Student: The target is the bacterial large ribosomal subunit protein bL21.
Target sequence: MYAVVETGGKQYRVAPGQKVRVDRLEGELGSEVTLDHVLVVVDDNHNLTAGNPTVAGAVVSARIVEQHRERKVLVFKYAKRKRRRVKTGSRHYYTTLHIGEIRN
Starting binder, an antibody Fv with heavy chain H: and light chain L:, each numbered sequentially: VH: EVKLHQSGAELVNPGASVKISCKAPGYNIEKQMIEWVKQRPGHGLEWIGEILSLIKFINYNEKFKDKATFTADTSSNTAYMQLSSLTSDDSAVYYCAKDLSDYWGQGTTVTVSS VL: DIELTQSPSSMYASLGERVTITCKASQDIYKFVNWFQQKPGKSPKTLIYHADKLDDGVPSRFSGSGSGQDYSLIISSLEFEDMGIYYCLQYYVLPLTFGGGTKLELK
Structures and outcomes alike are computed here: they reflect how good each interface is predicted to be, and no experiment stands behind them.

Student: I need a binder at least as good as the working design, which for now is the starting one. H:Met33, in CDR-H1, rests against the target's Tyr2. Does the H:Met33→Trp variant clear that bar?

Tutor: No, it is predicted to fall far short. The model finds no reliable placement for the variant, so there are no new contacts to read. Trp is much bulkier than Met, and the likely problem is that this spot against Tyr2 has no room for it. The working design stays as it is.

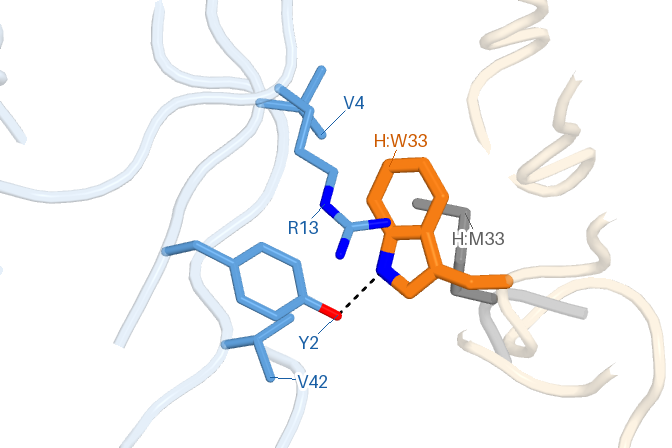
H:Met33→Trp near the target's Tyr2, Val4, Arg13 and Val42, with the old side chain in gray, the new one in orange and the target's residues in blue. These views use one predicted model apiece and draw its polar contacts as dashes; the description keeps to bonds found in a majority of the models.

Student: Next, three swaps together: H:Ile55→Val, H:Asp99→Ser and L:Tyr92→Gly. H:Ile55, in CDR-H2, lies against the target's Val4, Leu39 and Val40, and its backbone hydrogen-bonds to Gln11. H:Asp99, in CDR-H3, hydrogen-bonds to Tyr2 and His46. L:Tyr92, in CDR-L3, covers Gln18 and bonds to it through its backbone. What do these swaps do to binding?

Tutor: They are predicted to weaken it badly. Again no dependable pose emerges, so the new residues can't be assigned contacts. All three replacements are smaller than what they replace, so the variant probably gives up too much contact surface at once. Which swap costs most can't be told from this trial, and none is kept.

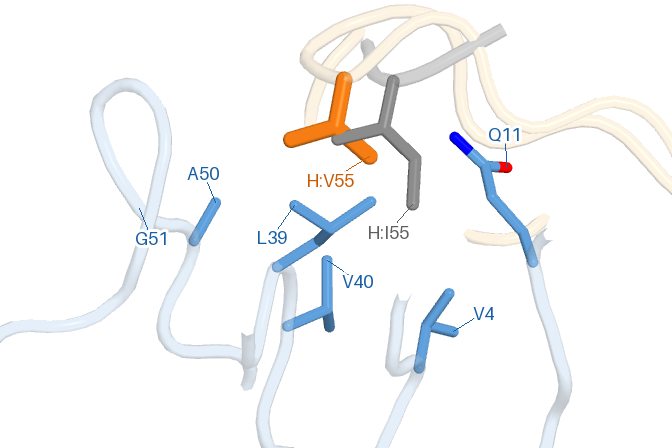
H:Ile55→Val near the target's Val4, Gln11, Leu39, Val40, Ala50 and Gly51.

Student: Now H:Glu50→Ile, H:Asp99→Asn and L:Phe32→Ile. H:Glu50, in CDR-H2, forms a salt bridge with the target's Arg13. H:Asp99 still bonds to Tyr2 and His46, and L:Phe32, in CDR-L1, lies over Ala15, Gly17 and Gln18. Does this variant render the binder less effective at binding the target?

Tutor: Yes, much less effective, by prediction. No trustworthy pose comes out of it. Two of the swaps remove a negative charge, and losing H:Glu50 leaves Arg13 without that partner, which plausibly hurts. With three swaps made together, that remains a suspicion. The working design is unchanged.

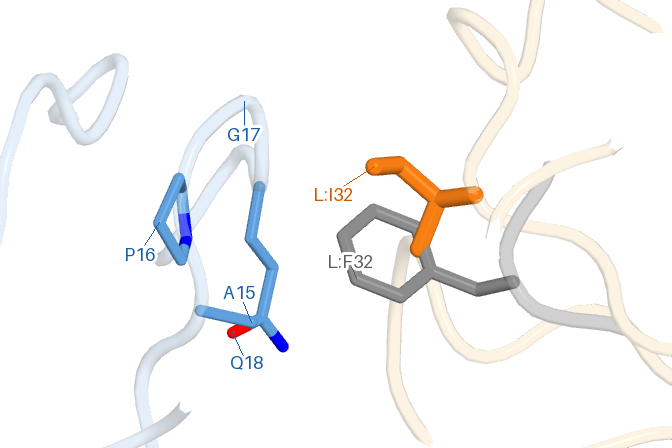
L:Phe32→Ile near the target's Ala15, Pro16, Gly17 and Gln18.

Student: Take L:Phe32 alone, then, with its ring over Ala15, Gly17 and Gln18. Does the L:Phe32→Tyr variant match the working design or better it?

Tutor: It is predicted to surpass it, so L:Tyr32 is carried forward. The pose shifts. The Tyr side chain hydrogen-bonds to the backbone of the target's Met1 and lies against Met1 and Ala15. H:Ser101, L:Asn34 and L:Tyr49 now reach His46. In exchange, H:Glu35 and H:Glu50 lose their salt bridges with Arg13, and H:Ile55 leaves Val40. Tyr keeps the aromatic ring and adds a polar hydroxyl, which probably helps, though the contacts alone don't explain why this outweighs the lost salt bridges.

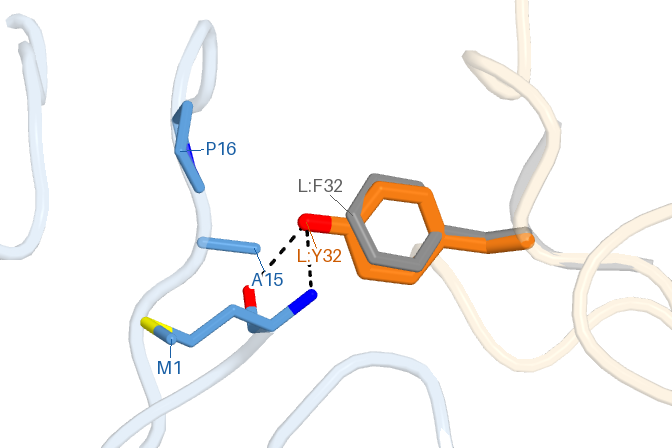
L:Phe32→Tyr near the target's Met1, Ala15 and Pro16, with the old binder laid onto the new pose.

Student: In this new pose, L:Tyr92 is busy: its backbone bonds to Arg13 and Gln18, its side chain bonds to the backbone of Pro16 and Gln18, and it lies against Ala15 and Gln18. What does L:Tyr92→Asn do to binding?

Tutor: It is predicted to weaken it. Asn92 keeps only the backbone bond to Gln18. H:Asp99 and L:Asn34 also lose contact with His46. There are gains, since H:Glu50 regains its salt bridge with Arg13, L:Tyr30 meets Gly17 and L:Tyr32 meets Pro16, but they don't make up the difference. Asn is smaller and has no aromatic ring, which likely explains the lost coverage. Tyr92 stays.

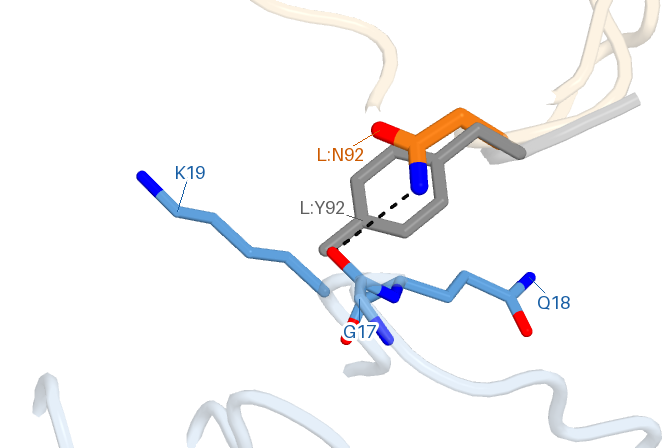
L:Tyr92→Asn near the target's Gly17, Gln18 and Lys19, with the old binder laid onto the new pose.

Student: What if L:Tyr92→Asn comes with H:Phe57→Tyr and L:Leu94→Phe? H:Phe57, in CDR-H2, lies against Val4, Gln11 and Arg13, and L:Leu94, in CDR-L3, touches Arg13. Is this variant less effective at binding the target?

Tutor: Yes, it is predicted to be less effective. The pose moves again. Asn92 holds Gln18 through its backbone and rests on it, Phe94 still meets Arg13, and Tyr57 touches Val4 and Gln11, with a new backbone bond to Gln11. H:Met33 returns to Tyr2, and H:Glu35 and H:Glu50 to Arg13, but L:Tyr32 loses Met1 and H:Ser101 loses His46. The loss of the Tyr92 ring is a likely contributor, since that swap also scores worse alone. The other two swaps can't be judged from this trial, and nothing is carried forward.

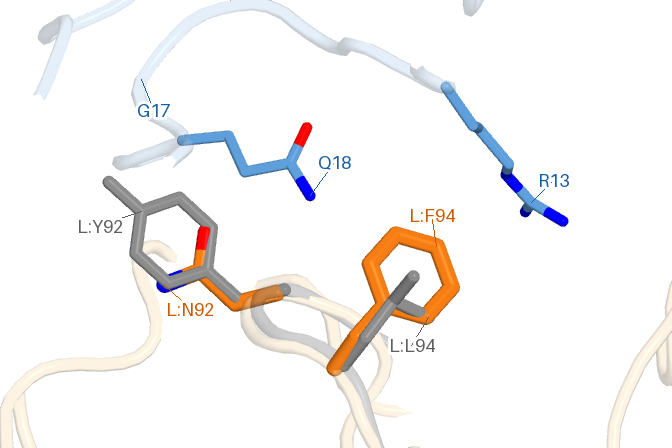
L:Tyr92→Asn and L:Leu94→Phe near the target's Arg13, Gly17 and Gln18, with the old binder laid onto the new pose.

Student: Three positions that do little in the working design: H:Lys31, in CDR-H1, grazes Leu48; H:Leu100, in CDR-H3, has no steady contact; L:Leu96, in CDR-L3, grazes Arg13. Does the variant with H:Lys31→Arg, H:Leu100→Asp and L:Leu96→Trp clear the bar?

Tutor: Yes, it is predicted to surpass the working design, and all three swaps are kept. The pose shifts. Arg31's side chain hydrogen-bonds to the backbone of Leu48. Asp100 forms a salt bridge with Arg13 and lies against His46, while Trp96 only grazes Gln18. H:Met33 meets Tyr2, H:Glu50 pairs with Arg13 and H:Ile55 reaches Val40, while H:Asp99 loses its bonds to Tyr2 and His46, and H:Ser101 leaves His46. A negative charge opposite Arg13 is a sensible reason for the gain, but the trial doesn't separate the three swaps.

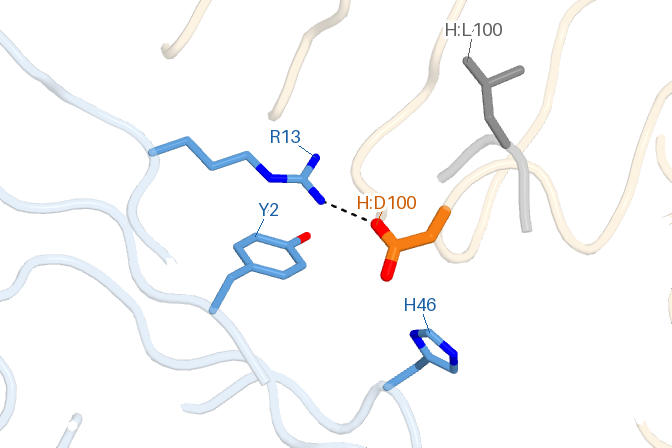
H:Leu100→Asp near the target's Tyr2, Arg13 and His46, with the old binder laid onto the new pose.

Student: Now four swaps: H:Lys56→Gly, H:Phe57→Tyr, L:Tyr91→Ser and L:Leu94→Phe. H:Lys56 grazes Gln11, H:Phe57 covers Val4, Gln11, Tyr12 and Arg13, L:Tyr91 bonds to Gln18 through its backbone, and L:Leu94 has no steady contact in this pose. What do they do to binding?

Tutor: They are predicted to strengthen it, and all four are carried forward. Tyr57 keeps every neighbor and adds a backbone bond to Gln11. Phe94 now lies against Arg13. Gly56 still only grazes Gln11, and Ser91 keeps the backbone bond to Gln18, which doesn't depend on its side chain. The added contacts at 57 and 94 may account for the gain, though no single swap can be credited.

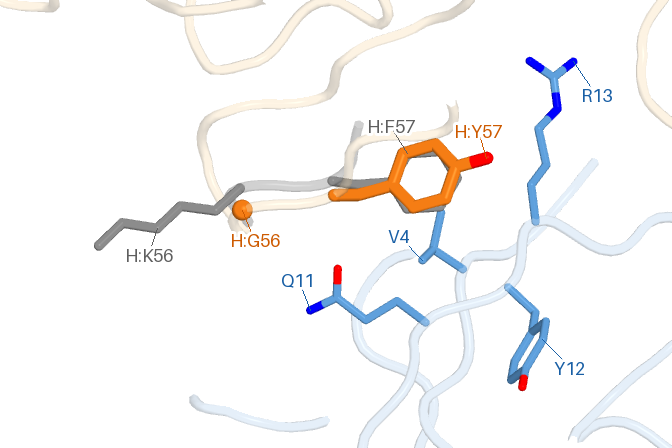
H:Phe57→Tyr and H:Lys56→Gly near the target's Val4, Gln11, Tyr12 and Arg13.

Student: Try H:Arg31→Met, H:Tyr57→Met, H:Asp100→Ser and L:Tyr92→Leu. Those four residues hold, in order, the backbone of Leu48; the Val4, Gln11, Tyr12 and Arg13 patch; Arg13 by a salt bridge, along with His46; and Gln18 with Lys19. Does this render the binder less effective?

Tutor: Yes, far less effective, by prediction. Met31 merely grazes Leu48, Met57 keeps only Val4 and Gln11, Ser100 hydrogen-bonds to Arg13 without a salt bridge, and Leu92 keeps Gln18 but not Lys19. H:Ile55 also loses its backbone bond to Gln11. The swaps remove two charges and two aromatic rings, and that combined loss is the likely cause. The working design stands.

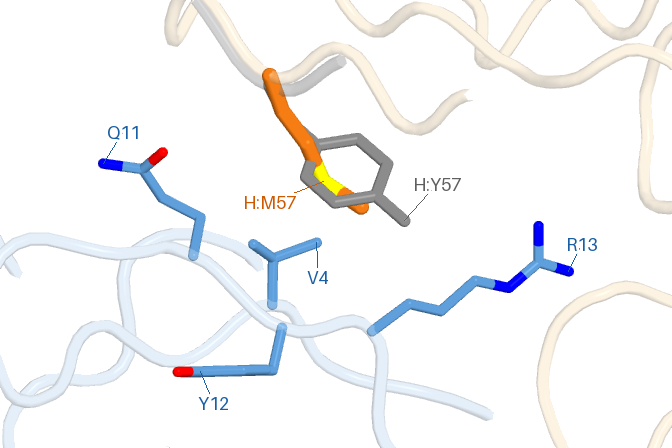
H:Tyr57→Met near the target's Val4, Gln11, Tyr12 and Arg13.

Student: A different set: H:Tyr57→Phe, H:Asp100→Leu, L:Tyr92→Asp and L:Phe94→Leu. The first three have the contacts you just gave for the working design, and L:Phe94 lies against Arg13. Is this variant at least as good?

Tutor: No, it is predicted to fall short. Phe57 still covers all four neighbors but loses the backbone bond to Gln11. Leu100 and Leu94 have no steady contact, and Asp92 touches Gln18 alone. H:Asp99 regains its bonds to Tyr2 and His46, which isn't enough. Leu100 has no charge to pair with Arg13, a probable part of the loss, but the swaps came together. None is kept.

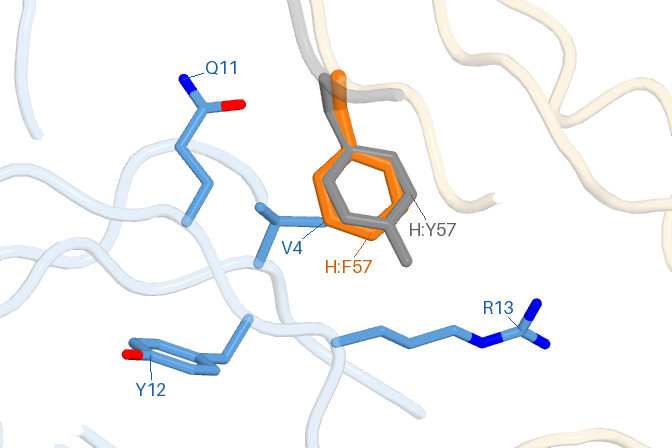
H:Tyr57→Phe near the target's Val4, Gln11, Tyr12 and Arg13.

Student: Four heavy-chain swaps next: H:Arg31→Met, H:Met33→Leu, H:Leu52→Lys and H:Ile55→Leu. Arg31 bonds to the backbone of Leu48, Met33 meets Tyr2, Leu52, in CDR-H2, lies against Val40 and Leu48, and Ile55 covers Val4, Leu39 and Val40 with a backbone bond to Gln11. What happens to binding?

Tutor: It is predicted to weaken severely. The model can't place this variant with any confidence, so its contacts stay unknown. Lys52 would bring a charge to an apolar patch, which is a plausible cause, but the trial can't isolate it. The working design doesn't change.

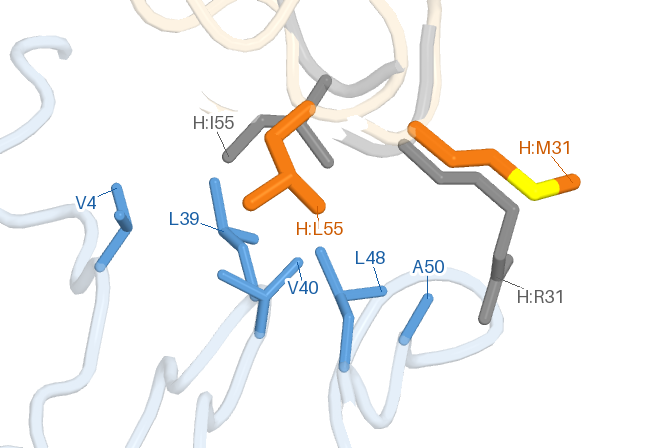
H:Ile55→Leu and H:Arg31→Met near the target's Val4, Leu39, Val40, Leu48 and Ala50, with the variant laid onto the earlier design's pose.

Student: L:Ala51, in CDR-L2, has no steady contact with the target. Does L:Ala51→Thr make the binder less effective?

Tutor: No, it is predicted to be about equally effective. Thr51 has no steady contact either, which probably explains why so little changes. With no gain to bank, Ala51 stays.

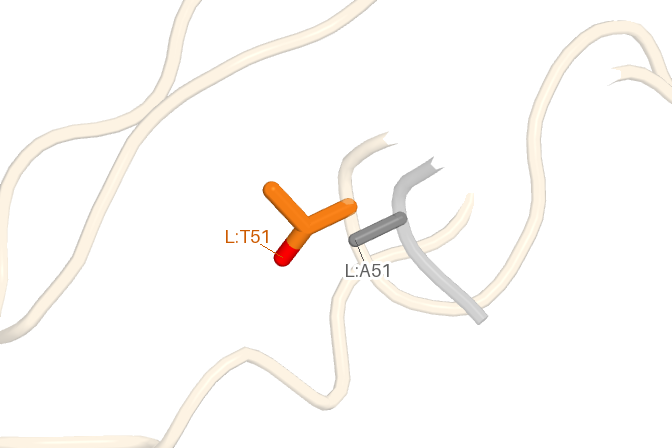
L:Ala51→Thr, with no target residue close enough to be drawn.

Student: Back to H:Met33, which lies against Tyr2. Does the H:Met33→Val variant hold up against the working design?

Tutor: No, it is predicted to fall short. Val33 just grazes Tyr2 and Arg13. Val is smaller than Met and likely leaves the contact with Tyr2 too thin. Trp, which is larger, also does worse here in the starting design, so Met's size seems to suit the spot. Met33 stays.

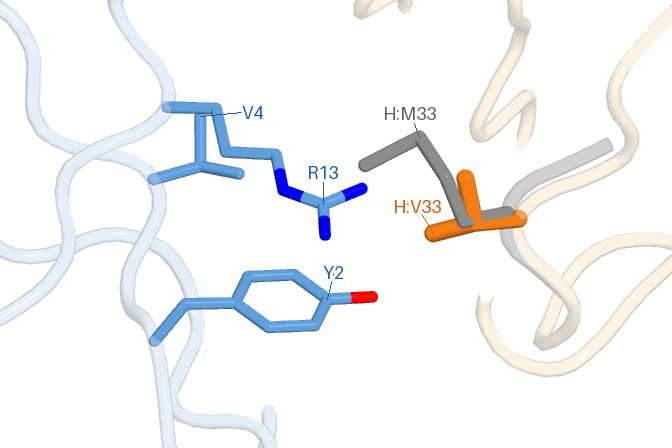
H:Met33→Val near the target's Tyr2, Val4 and Arg13.

Student: Now H:Leu54→Arg, H:Tyr57→Phe, H:Asp99→Gly and L:Trp96→Phe. H:Leu54, in CDR-H2, grazes Leu48 and Ala50. H:Tyr57 has its four neighbors and its backbone bond to Gln11, H:Asp99 lies against His46, and L:Trp96 grazes Arg13 and Gln18. What do these do to binding?

Tutor: They are predicted to weaken it greatly. Arg54 rests on Ala50 and Phe96 on Arg13, which are gains. But Phe57 keeps only Val4 and Gln11 and loses the backbone bond, and Gly99 touches nothing steadily. On the light chain, Tyr32 trades Gln18 for Ala15, and the backbone bond to Gln18 passes from Ser91 to Tyr92. Gly has no side chain to meet His46, a likely part of the cost, though the size of the drop isn't fully explained. All four swaps are dropped.

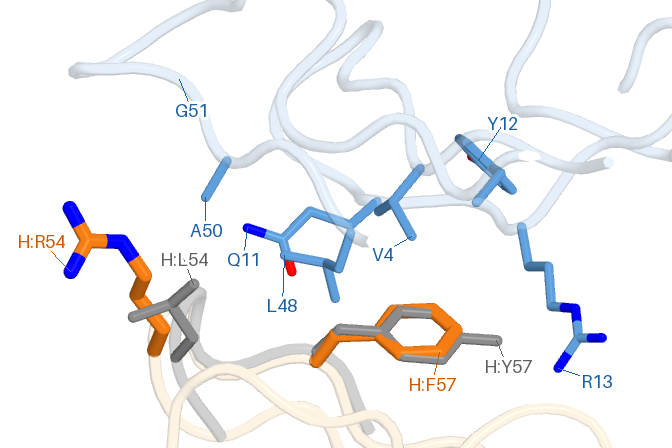
H:Tyr57→Phe and H:Leu54→Arg near the target's Val4, Gln11, Tyr12, Arg13, Leu48, Ala50 and Gly51.

Student: And H:Gly56→Ser, H:Tyr57→Glu, L:Tyr32→Asn and L:Tyr92→Val? Gly56 grazes Gln11, and H:Tyr57 is as before. L:Tyr32 now bonds to the backbone of Pro16 and lies on Gln18, while L:Tyr92 covers Gln18 and Lys19. Is the binder less effective?

Tutor: Yes, much less effective, by prediction, and no reliable pose is found. Three aromatic rings disappear at once, probably too much surface to lose, though the blame can't be divided among the swaps. The working design stays.

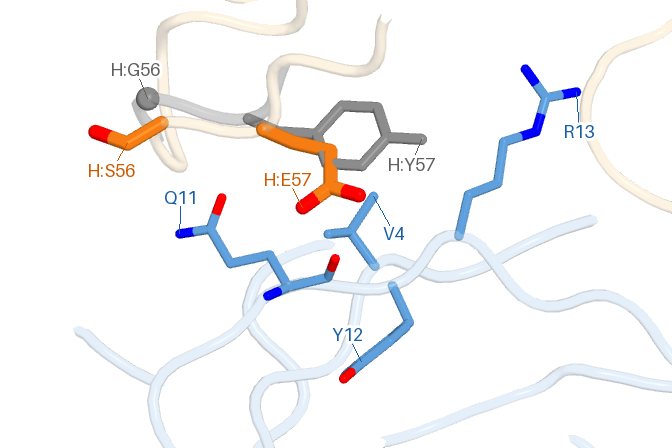
H:Tyr57→Glu and H:Gly56→Ser near the target's Val4, Gln11, Tyr12 and Arg13, with the variant laid onto the earlier design's pose.

Student: So which design ends up best, and what does it contain?

Tutor: The best is the one carrying L:Phe32→Tyr; then H:Lys31→Arg, H:Leu100→Asp and L:Leu96→Trp; then H:Lys56→Gly, H:Phe57→Tyr, L:Tyr91→Ser and L:Leu94→Phe. It is predicted to be far better than the start, with a confidently modelled interface.
Final binder: VH: EVKLHQSGAELVNPGASVKISCKAPGYNIERQMIEWVKQRPGHGLEWIGEILSLIGYINYNEKFKDKATFTADTSSNTAYMQLSSLTSDDSAVYYCAKDDSDYWGQGTTVTVSS VL: DIELTQSPSSMYASLGERVTITCKASQDIYKYVNWFQQKPGKSPKTLIYHADKLDDGVPSRFSGSGSGQDYSLIISSLEFEDMGIYYCLQSYVFPWTFGGGTKLELK

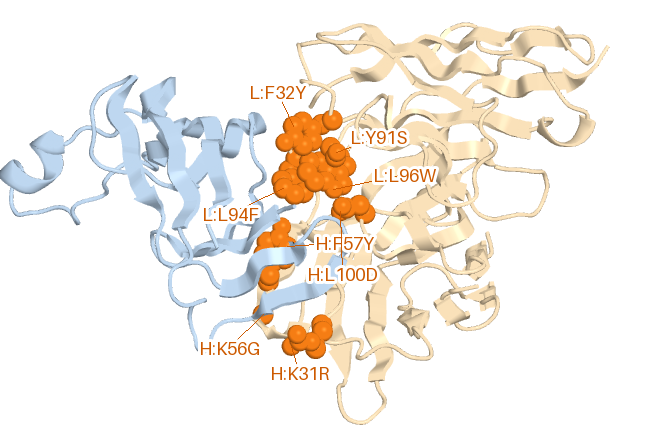
The whole final complex, with the target in pale blue, the binder in pale orange and the side chains that differ from the start as orange spheres.

Student: What does this target want from a binder, then?

Tutor: The predictions favor acids around the target's Arg13. H:Glu35, H:Glu50 and H:Asp100 all pair with it in the final model, and L:Phe94 lies against it. Uncharged replacements at H:50 and H:100 appear only in losing variants, but always alongside other swaps.

The clearest lessons come from single swaps. H:33 favors Met against Tyr2, with Trp and Val both predicted worse. L:32 favors Tyr over Phe near the loop at Ala15 and Pro16. L:92 favors Tyr over Asn beside Gln18, and Gly, Leu, Asp and Val there also sit in losing groups.

Other positions rest on grouped evidence. H:Leu52 and H:Ile55 suit the apolar surface of Val4, Leu39, Val40 and Leu48, so a charge there looks risky. H:57 seems to want an aromatic residue: Tyr is in the best design, Phe serves in the earlier ones, and Met and Glu appear only in losing groups. H:Arg31 offers a bond to the backbone of Leu48, and H:Asp99, beside His46, is never replaced without a predicted loss.

What to avoid, then, is trimming the light-chain Tyr residues at 32 and 92, removing acids near Arg13, or changing the bulk at H:33. L:51, out of contact, looks tolerant, at least of Thr.